Biochemist: Which surface of the target, an AAA family ATPase from Alcanivorax, does this 82-residue minibinder cover?

The target: MAELYAFAGLPGVGKTTLAIALAQRTGATYLRVDAVEQGLRNTCGLAIHAEGYELAAYMATDCLKQGLSVICDSCNTVAASRVGWQQAADAAGAACINIEVICSDAEEHRRRVVARTSSLPGLIVPTWSAVQAREYETWSVPVIRIDTAGRPAQACSEELFANLGV

The starting binder: SLSSAEIAALSADELKEEIEKTQREFRRLRRKFRSGEIDPDDTEARKELISILKQLVSLIVAAIARGVLKPSLSLDAFIINQ

Structural biologist: Mainly two helices and a neighboring strand. The target offers hydrophobic Val36, Leu55, Tyr58 and Met59 alongside acidic Glu51, Glu54 and Asp62, and the binder meets them with helices 2, 3 and 4. Every structure and binding outcome here is a computed prediction, not a measurement.

Biochemist: Take the best design so far as the baseline for each candidate. What does the binder mutation Val61Arg do?

Structural biologist: It is predicted to impair binding. In helix 3, valine rests against target Asp62, Cys63 and Gln66. Arginine forms a salt bridge with Asp62 but leaves the other two, and helix 4 loses contacts with the target's strand. The charge pair apparently cannot repay those losses.

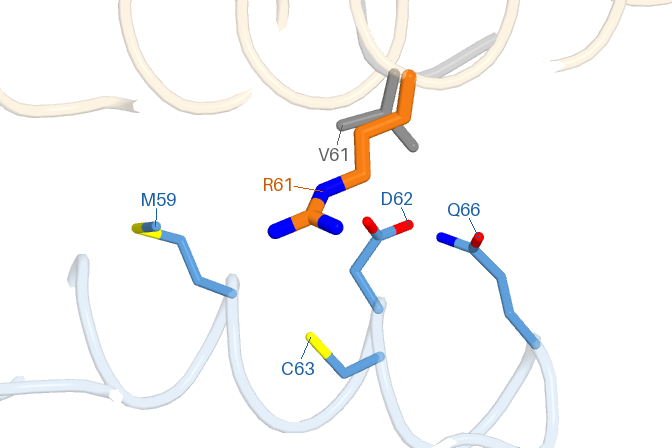
Val61Arg near target Met59, Asp62, Cys63 and Gln66, with the old binder laid onto the new pose, the old side chain gray, the new one orange and target residues blue. Here and below, any dashes link polar atoms that lie close in one sampled model; the text follows the consensus of the predictions, so the two can differ.

Biochemist: What is the expected outcome of Ala65Leu?

Structural biologist: Probably much weaker binding. Leucine keeps this helix 3 position's contact with target Gln66 and adds Leu68, but binder Val61 loses target Cys63. The extra bulk may disturb the neighboring fit.

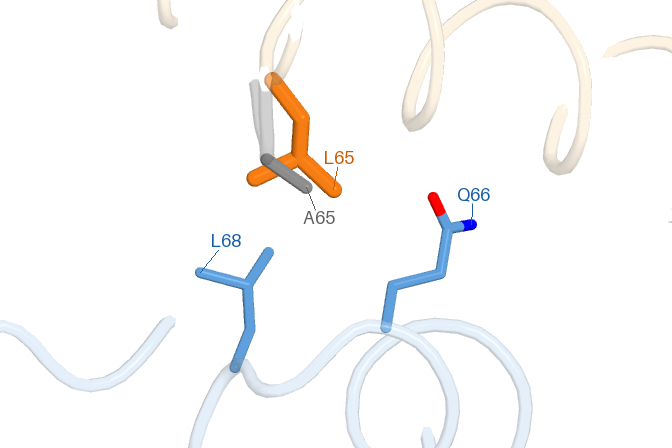
Ala65Leu beside target Gln66 and Leu68.

Biochemist: Is Ile50Met predicted to improve on the baseline?

Structural biologist: Yes, and it becomes the new baseline. Isoleucine in helix 3 touches target Leu40 and Glu51, whereas methionine lies along Glu51, Glu54 and Leu55. Its longer, flexible chain may follow that surface better. Binder Ile64 also gains target Leu68, although binder Arg46 and Asp76 give up some contacts.

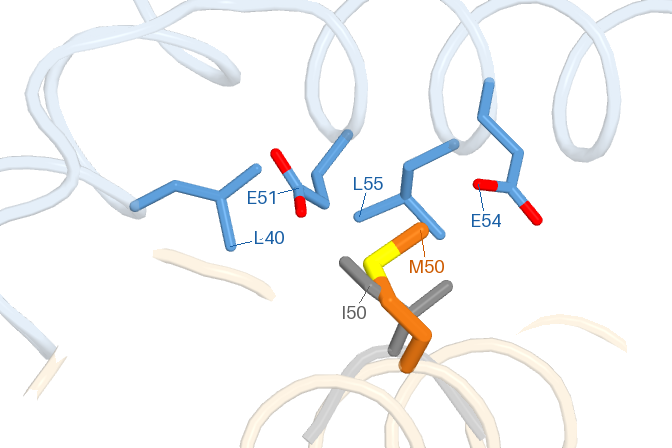
Ile50Met among target Leu40, Glu51, Glu54 and Leu55.

Biochemist: Explain what Ala77Val does to binding.

Structural biologist: It leaves predicted binding about the same, so alanine stays. Neither residue makes a steady target contact from this spot in helix 4. Binder Arg46 regains a hydrogen bond to the backbone of target Ala47, without evident benefit.

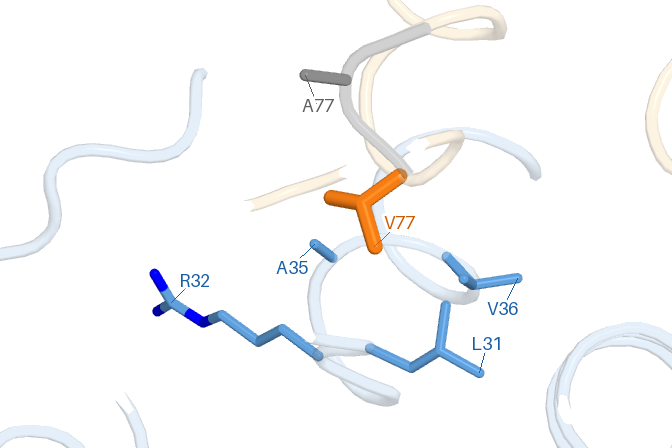
Ala77Val with target Leu31, Arg32, Ala35 and Val36.

Biochemist: What should I expect from Ala65Gly?

Structural biologist: Diminished binding is the prediction. In the current baseline, alanine sits against target Leu68, while glycine only grazes Gln66. Glycine also tends to destabilize helices. Together with the leucine result, this suggests that a methyl group is about the size that fits.

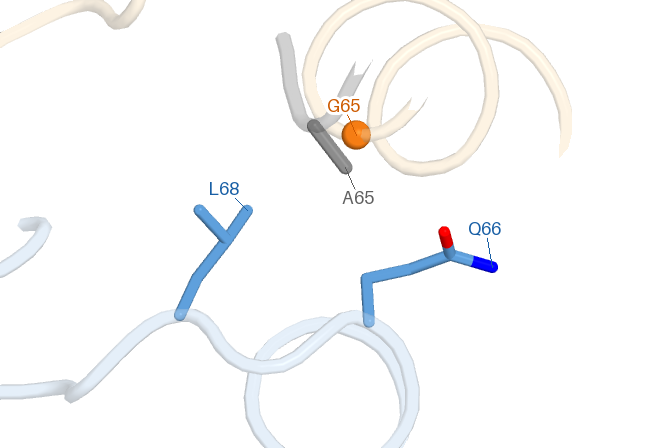
Ala65Gly beside target Gln66 and Leu68.

Biochemist: Does combining Ile64Gln, Ser74Ala, Leu75Tyr and Asp76Met beat the baseline?

Structural biologist: No, it is a predicted step backward. Binder position 64 loosens its contact with target Leu68, and loop position 74 leaves target Tyr30. In helix 4, Tyr75 loses leucine's packing against target Thr29 and Met59 and its backbone hydrogen bond with Tyr30. Position 76 trades target Ala35 for Met59. Despite gains along helix 3, losing the strand may be costly, though no single mutation can be blamed.

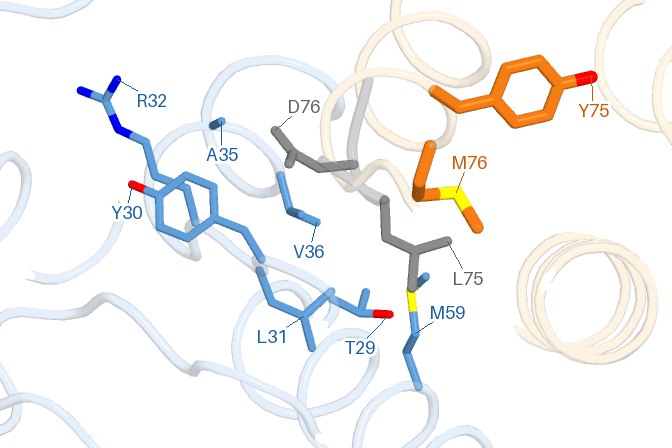
Asp76Met and Leu75Tyr near target Thr29, Tyr30, Ala35 and Met59.

Biochemist: How do Arg30Tyr, Leu49Pro, Ser58Asn and Ala65Arg together affect binding?

Structural biologist: They are predicted to impair it severely. In the baseline, binder Arg30 touches target Thr43, Leu49 skims the same area, Ser58 hydrogen-bonds to target Tyr58, and Ala65 meets target Leu68. The candidate cannot be placed reliably, so its contacts are unknown. Proline inside helix 3 and bulk at position 65 are plausible suspects.

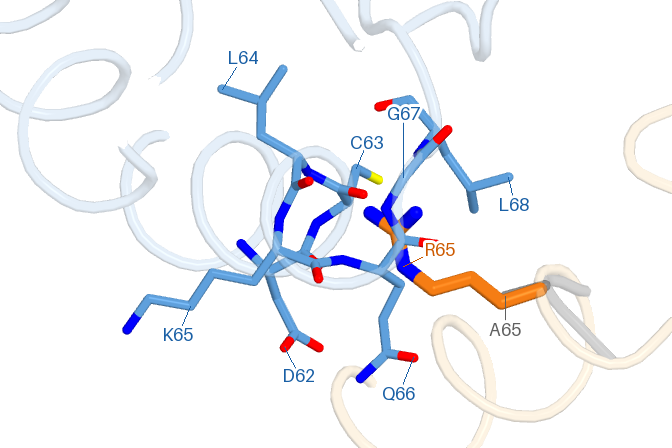
Ala65Arg, with the variant laid onto the earlier design's pose, near target Asp62 through Leu68.

Biochemist: What is the expected outcome of Ser51Ala, Leu73Gln, Ile80Leu and Asn81Phe?

Structural biologist: Probably improved binding, and all four enter the baseline. Asn81, in the loop after helix 4, has no steady partner, but phenylalanine nestles against target Ala35, Gln38, Gly39, Leu120 and Pro121. Binder Leu80 keeps target Gly39 and adds Val36, and binder Arg34 gains a hydrogen bond to the backbone of target Asn42. Positions 51 and 73 stay out of steady contact. The added hydrophobic packing is a likely explanation, but no mutation is tested alone.

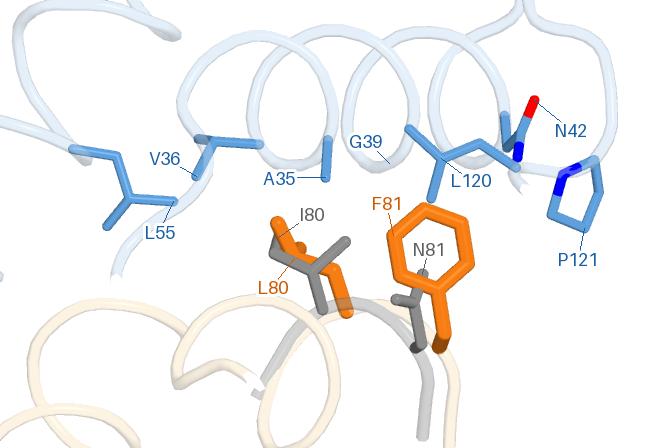
Ile80Leu and Asn81Phe with target Ala35, Val36, Gly39, Leu120 and Pro121.

Biochemist: Is Asp76Ala predicted to be an improvement?

Structural biologist: Yes, and it is carried forward. Aspartate touches target Arg32 and Ala35 and hydrogen-bonds to the Arg32 backbone. Alanine gives up that bond and settles against target Ala35 and Val36. A small nonpolar group probably suits those neighbors and avoids the cost of partly burying a charge.

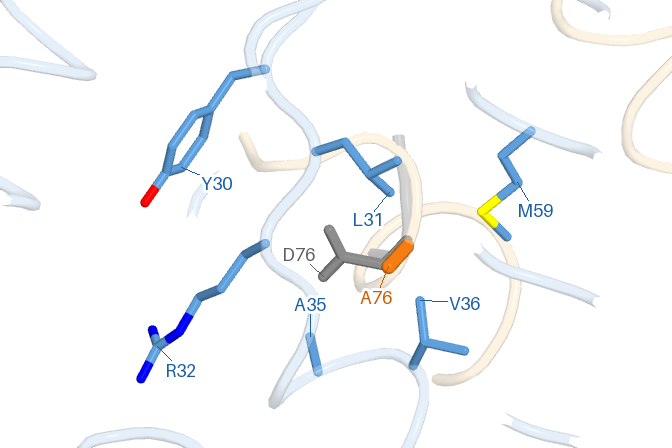
Asp76Ala near target Arg32, Ala35 and Val36.

Biochemist: What does Ala62Ser do?

Structural biologist: It leaves modeled binding essentially unchanged, and the baseline stands. Either side chain only brushes target Gln66 from helix 3, so the added hydroxyl seems to have little to work with.

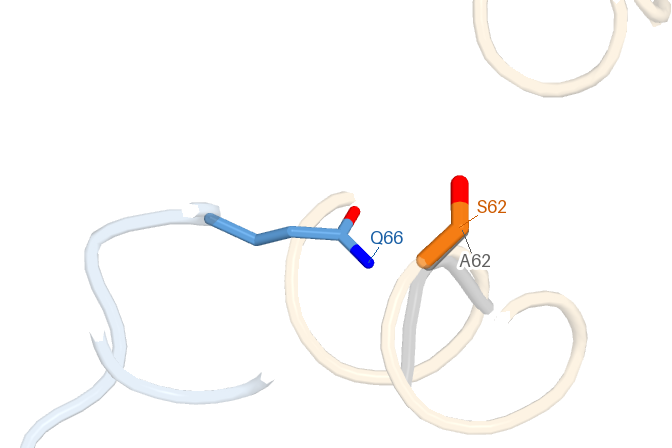
Ala62Ser beside target Gln66.

Biochemist: What is expected from Leu49Trp, Ile64Leu, Ser74Tyr and Phe81Tyr?

Structural biologist: Probably greatly diminished binding. Binder position 49 switches from target Thr43 to Leu40, Cys44 and Glu51. Leu64 hardly reaches target Leu68, while Tyr74 retains target Tyr30. Tyr81 hydrogen-bonds to the backbones of target Ala35 and Gly39, but of phenylalanine's packing partners it keeps only Gly39. A hydroxyl may suit that patch poorly, though the other mutations could matter as much.

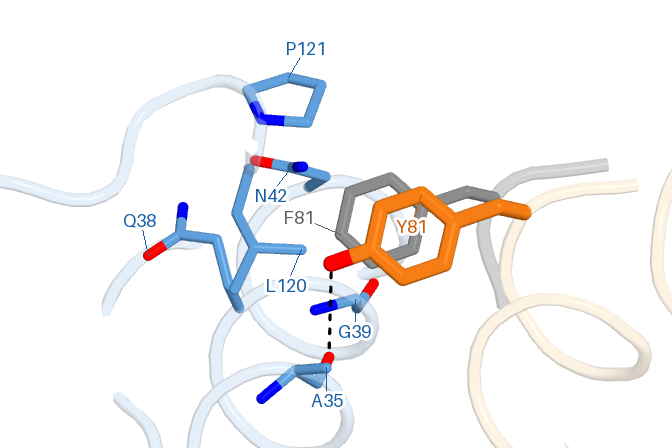
Phe81Tyr among target Ala35, Gln38, Gly39, Leu120 and Pro121.

Biochemist: Does Val57Thr improve on the baseline?

Structural biologist: No, the two are predicted to be roughly equal, so valine stays. Both touch target Tyr58 and Met59 from helix 3, probably because they share a branched shape. Elsewhere, binder Ile79 replaces Leu75 against target Met59, and binder Ser74 gains a hydrogen bond to the backbone of target Arg32.

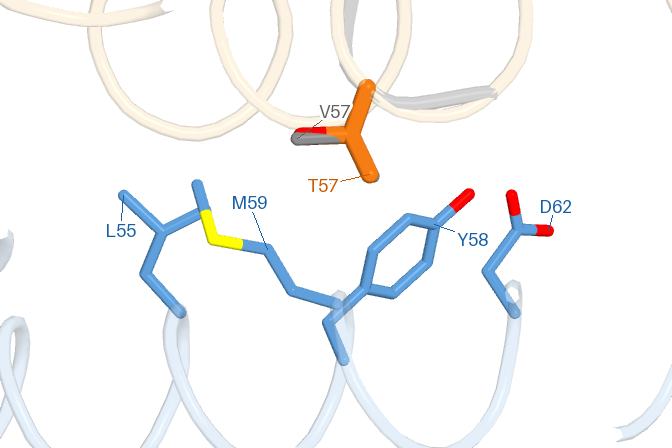
Val57Thr with target Leu55, Tyr58, Met59 and Asp62.

Biochemist: Explain the effect of Arg30Asn, Arg34Tyr, Val57Ile and Ala77Ser.

Structural biologist: Together they weaken predicted binding. In helix 2, Asn30 still touches target Thr43, but Tyr34 loses arginine's hydrogen bond to target Asn42. Ile57 adds target Leu55 to valine's contacts, and position 77 remains marginal. The lost bond or crowding at 57 could be responsible, but this candidate cannot separate them.

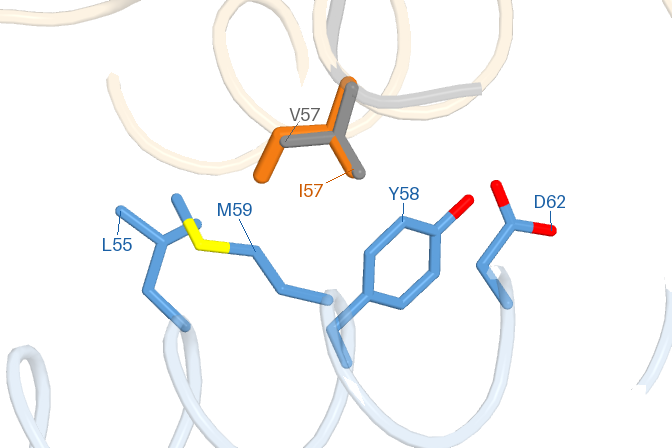
Val57Ile with target Leu55, Tyr58, Met59 and Asp62.

Biochemist: What outcome is expected for Ala76Tyr?

Structural biologist: Probably far weaker binding. Tyrosine touches target Ala35 and Val36 as alanine does, yet binder Leu49, Ile64 and Ser74 lose target Thr43, Leu68 and Tyr30, respectively, while binder Ala65 gains target Gln66. Such scattered changes suggest that the ring pushes the binder out of position.

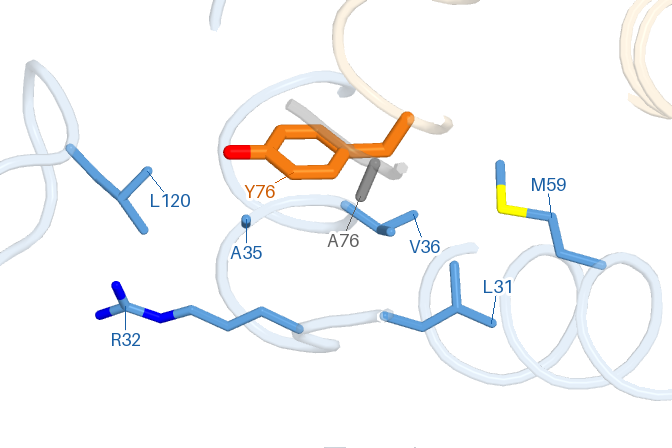
Ala76Tyr near target Arg32, Ala35, Val36 and Met59.

Biochemist: Is the candidate with Phe33Val, Arg46Lys, Leu53Val and Lys54Gln an improvement?

Structural biologist: No, the prediction is a step backward. Binder position 33 shifts from target Cys44 to Gly45. Lys46 preserves the salt bridge with target Glu51 and adds a hydrogen bond to the Ala47 backbone, and Val53 retains target Leu55. Gln54 keeps target Tyr58 but loses the salt bridge with Glu54. Binder Met50 also leaves both glutamates, and binder Arg34 loses its hydrogen bond. Smaller hydrophobic groups and the missing charge may both contribute.

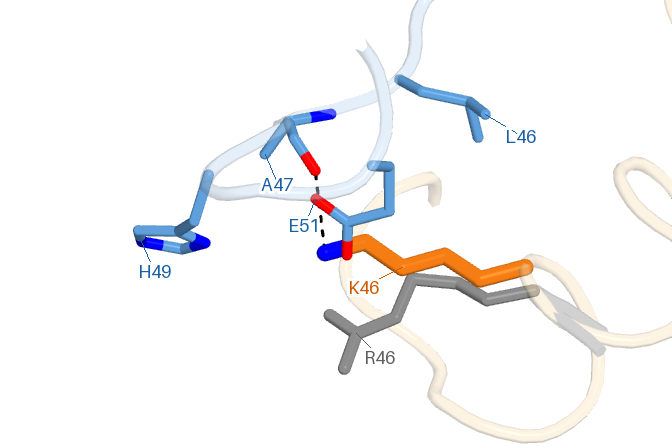
Arg46Lys near target Leu46, Ala47, His49 and Glu51.

Biochemist: Which design comes out best overall?

Structural biologist: The one carrying Ile50Met, Ser51Ala, Leu73Gln, Asp76Ala, Ile80Leu and Asn81Phe. Its predicted binding is far better than the starting design's, and its interface is modeled with confidence.

Its sequence: SLSSAEIAALSADELKEEIEKTQREFRRLRRKFRSGEIDPDDTEARKELMAILKQLVSLIVAAIARGVLKPSQSLAAFILFQ

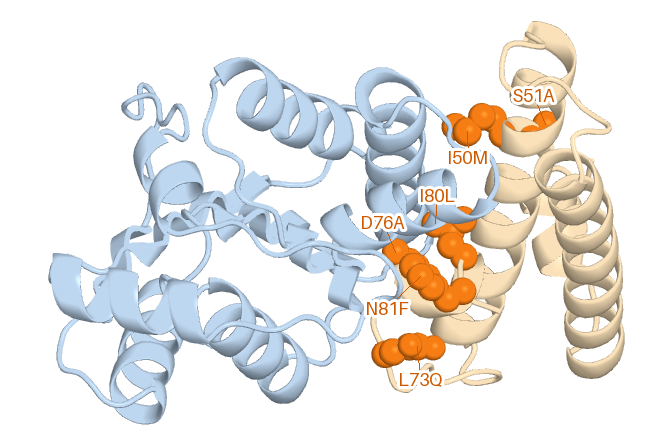
The final complex, with the target pale blue, the binder pale orange and side chains that differ from the start as orange spheres.

Biochemist: So what does this target want from a binder?

Structural biologist: The predictions favor close, mostly nonpolar packing. Along binder helix 3, that means flexible Met50 reaching target Leu55, valine or threonine at 57 against target Tyr58 and Met59, compact Val61, and Ile64 and Ala65 by target Leu68. The best design also keeps positive charges at 46 and 54 facing the target's glutamates, with binder Phe33 and Arg34 engaging from helix 2.

Around helix 4, they favor Leu75 along the target's strand, small Ala76 against target Ala35 and Val36, and Leu80 with Phe81, whose ring reaches target Leu120 and Pro121. Support for 46, 54, 64, 75, 80, 81 and helix 2 comes only from contacts and combined mutations.

They disfavor bulk at binder positions 65 and 76, glycine at 65 and arginine at 61, and they suggest caution about trading broad packing for a new hydrogen bond or salt bridge.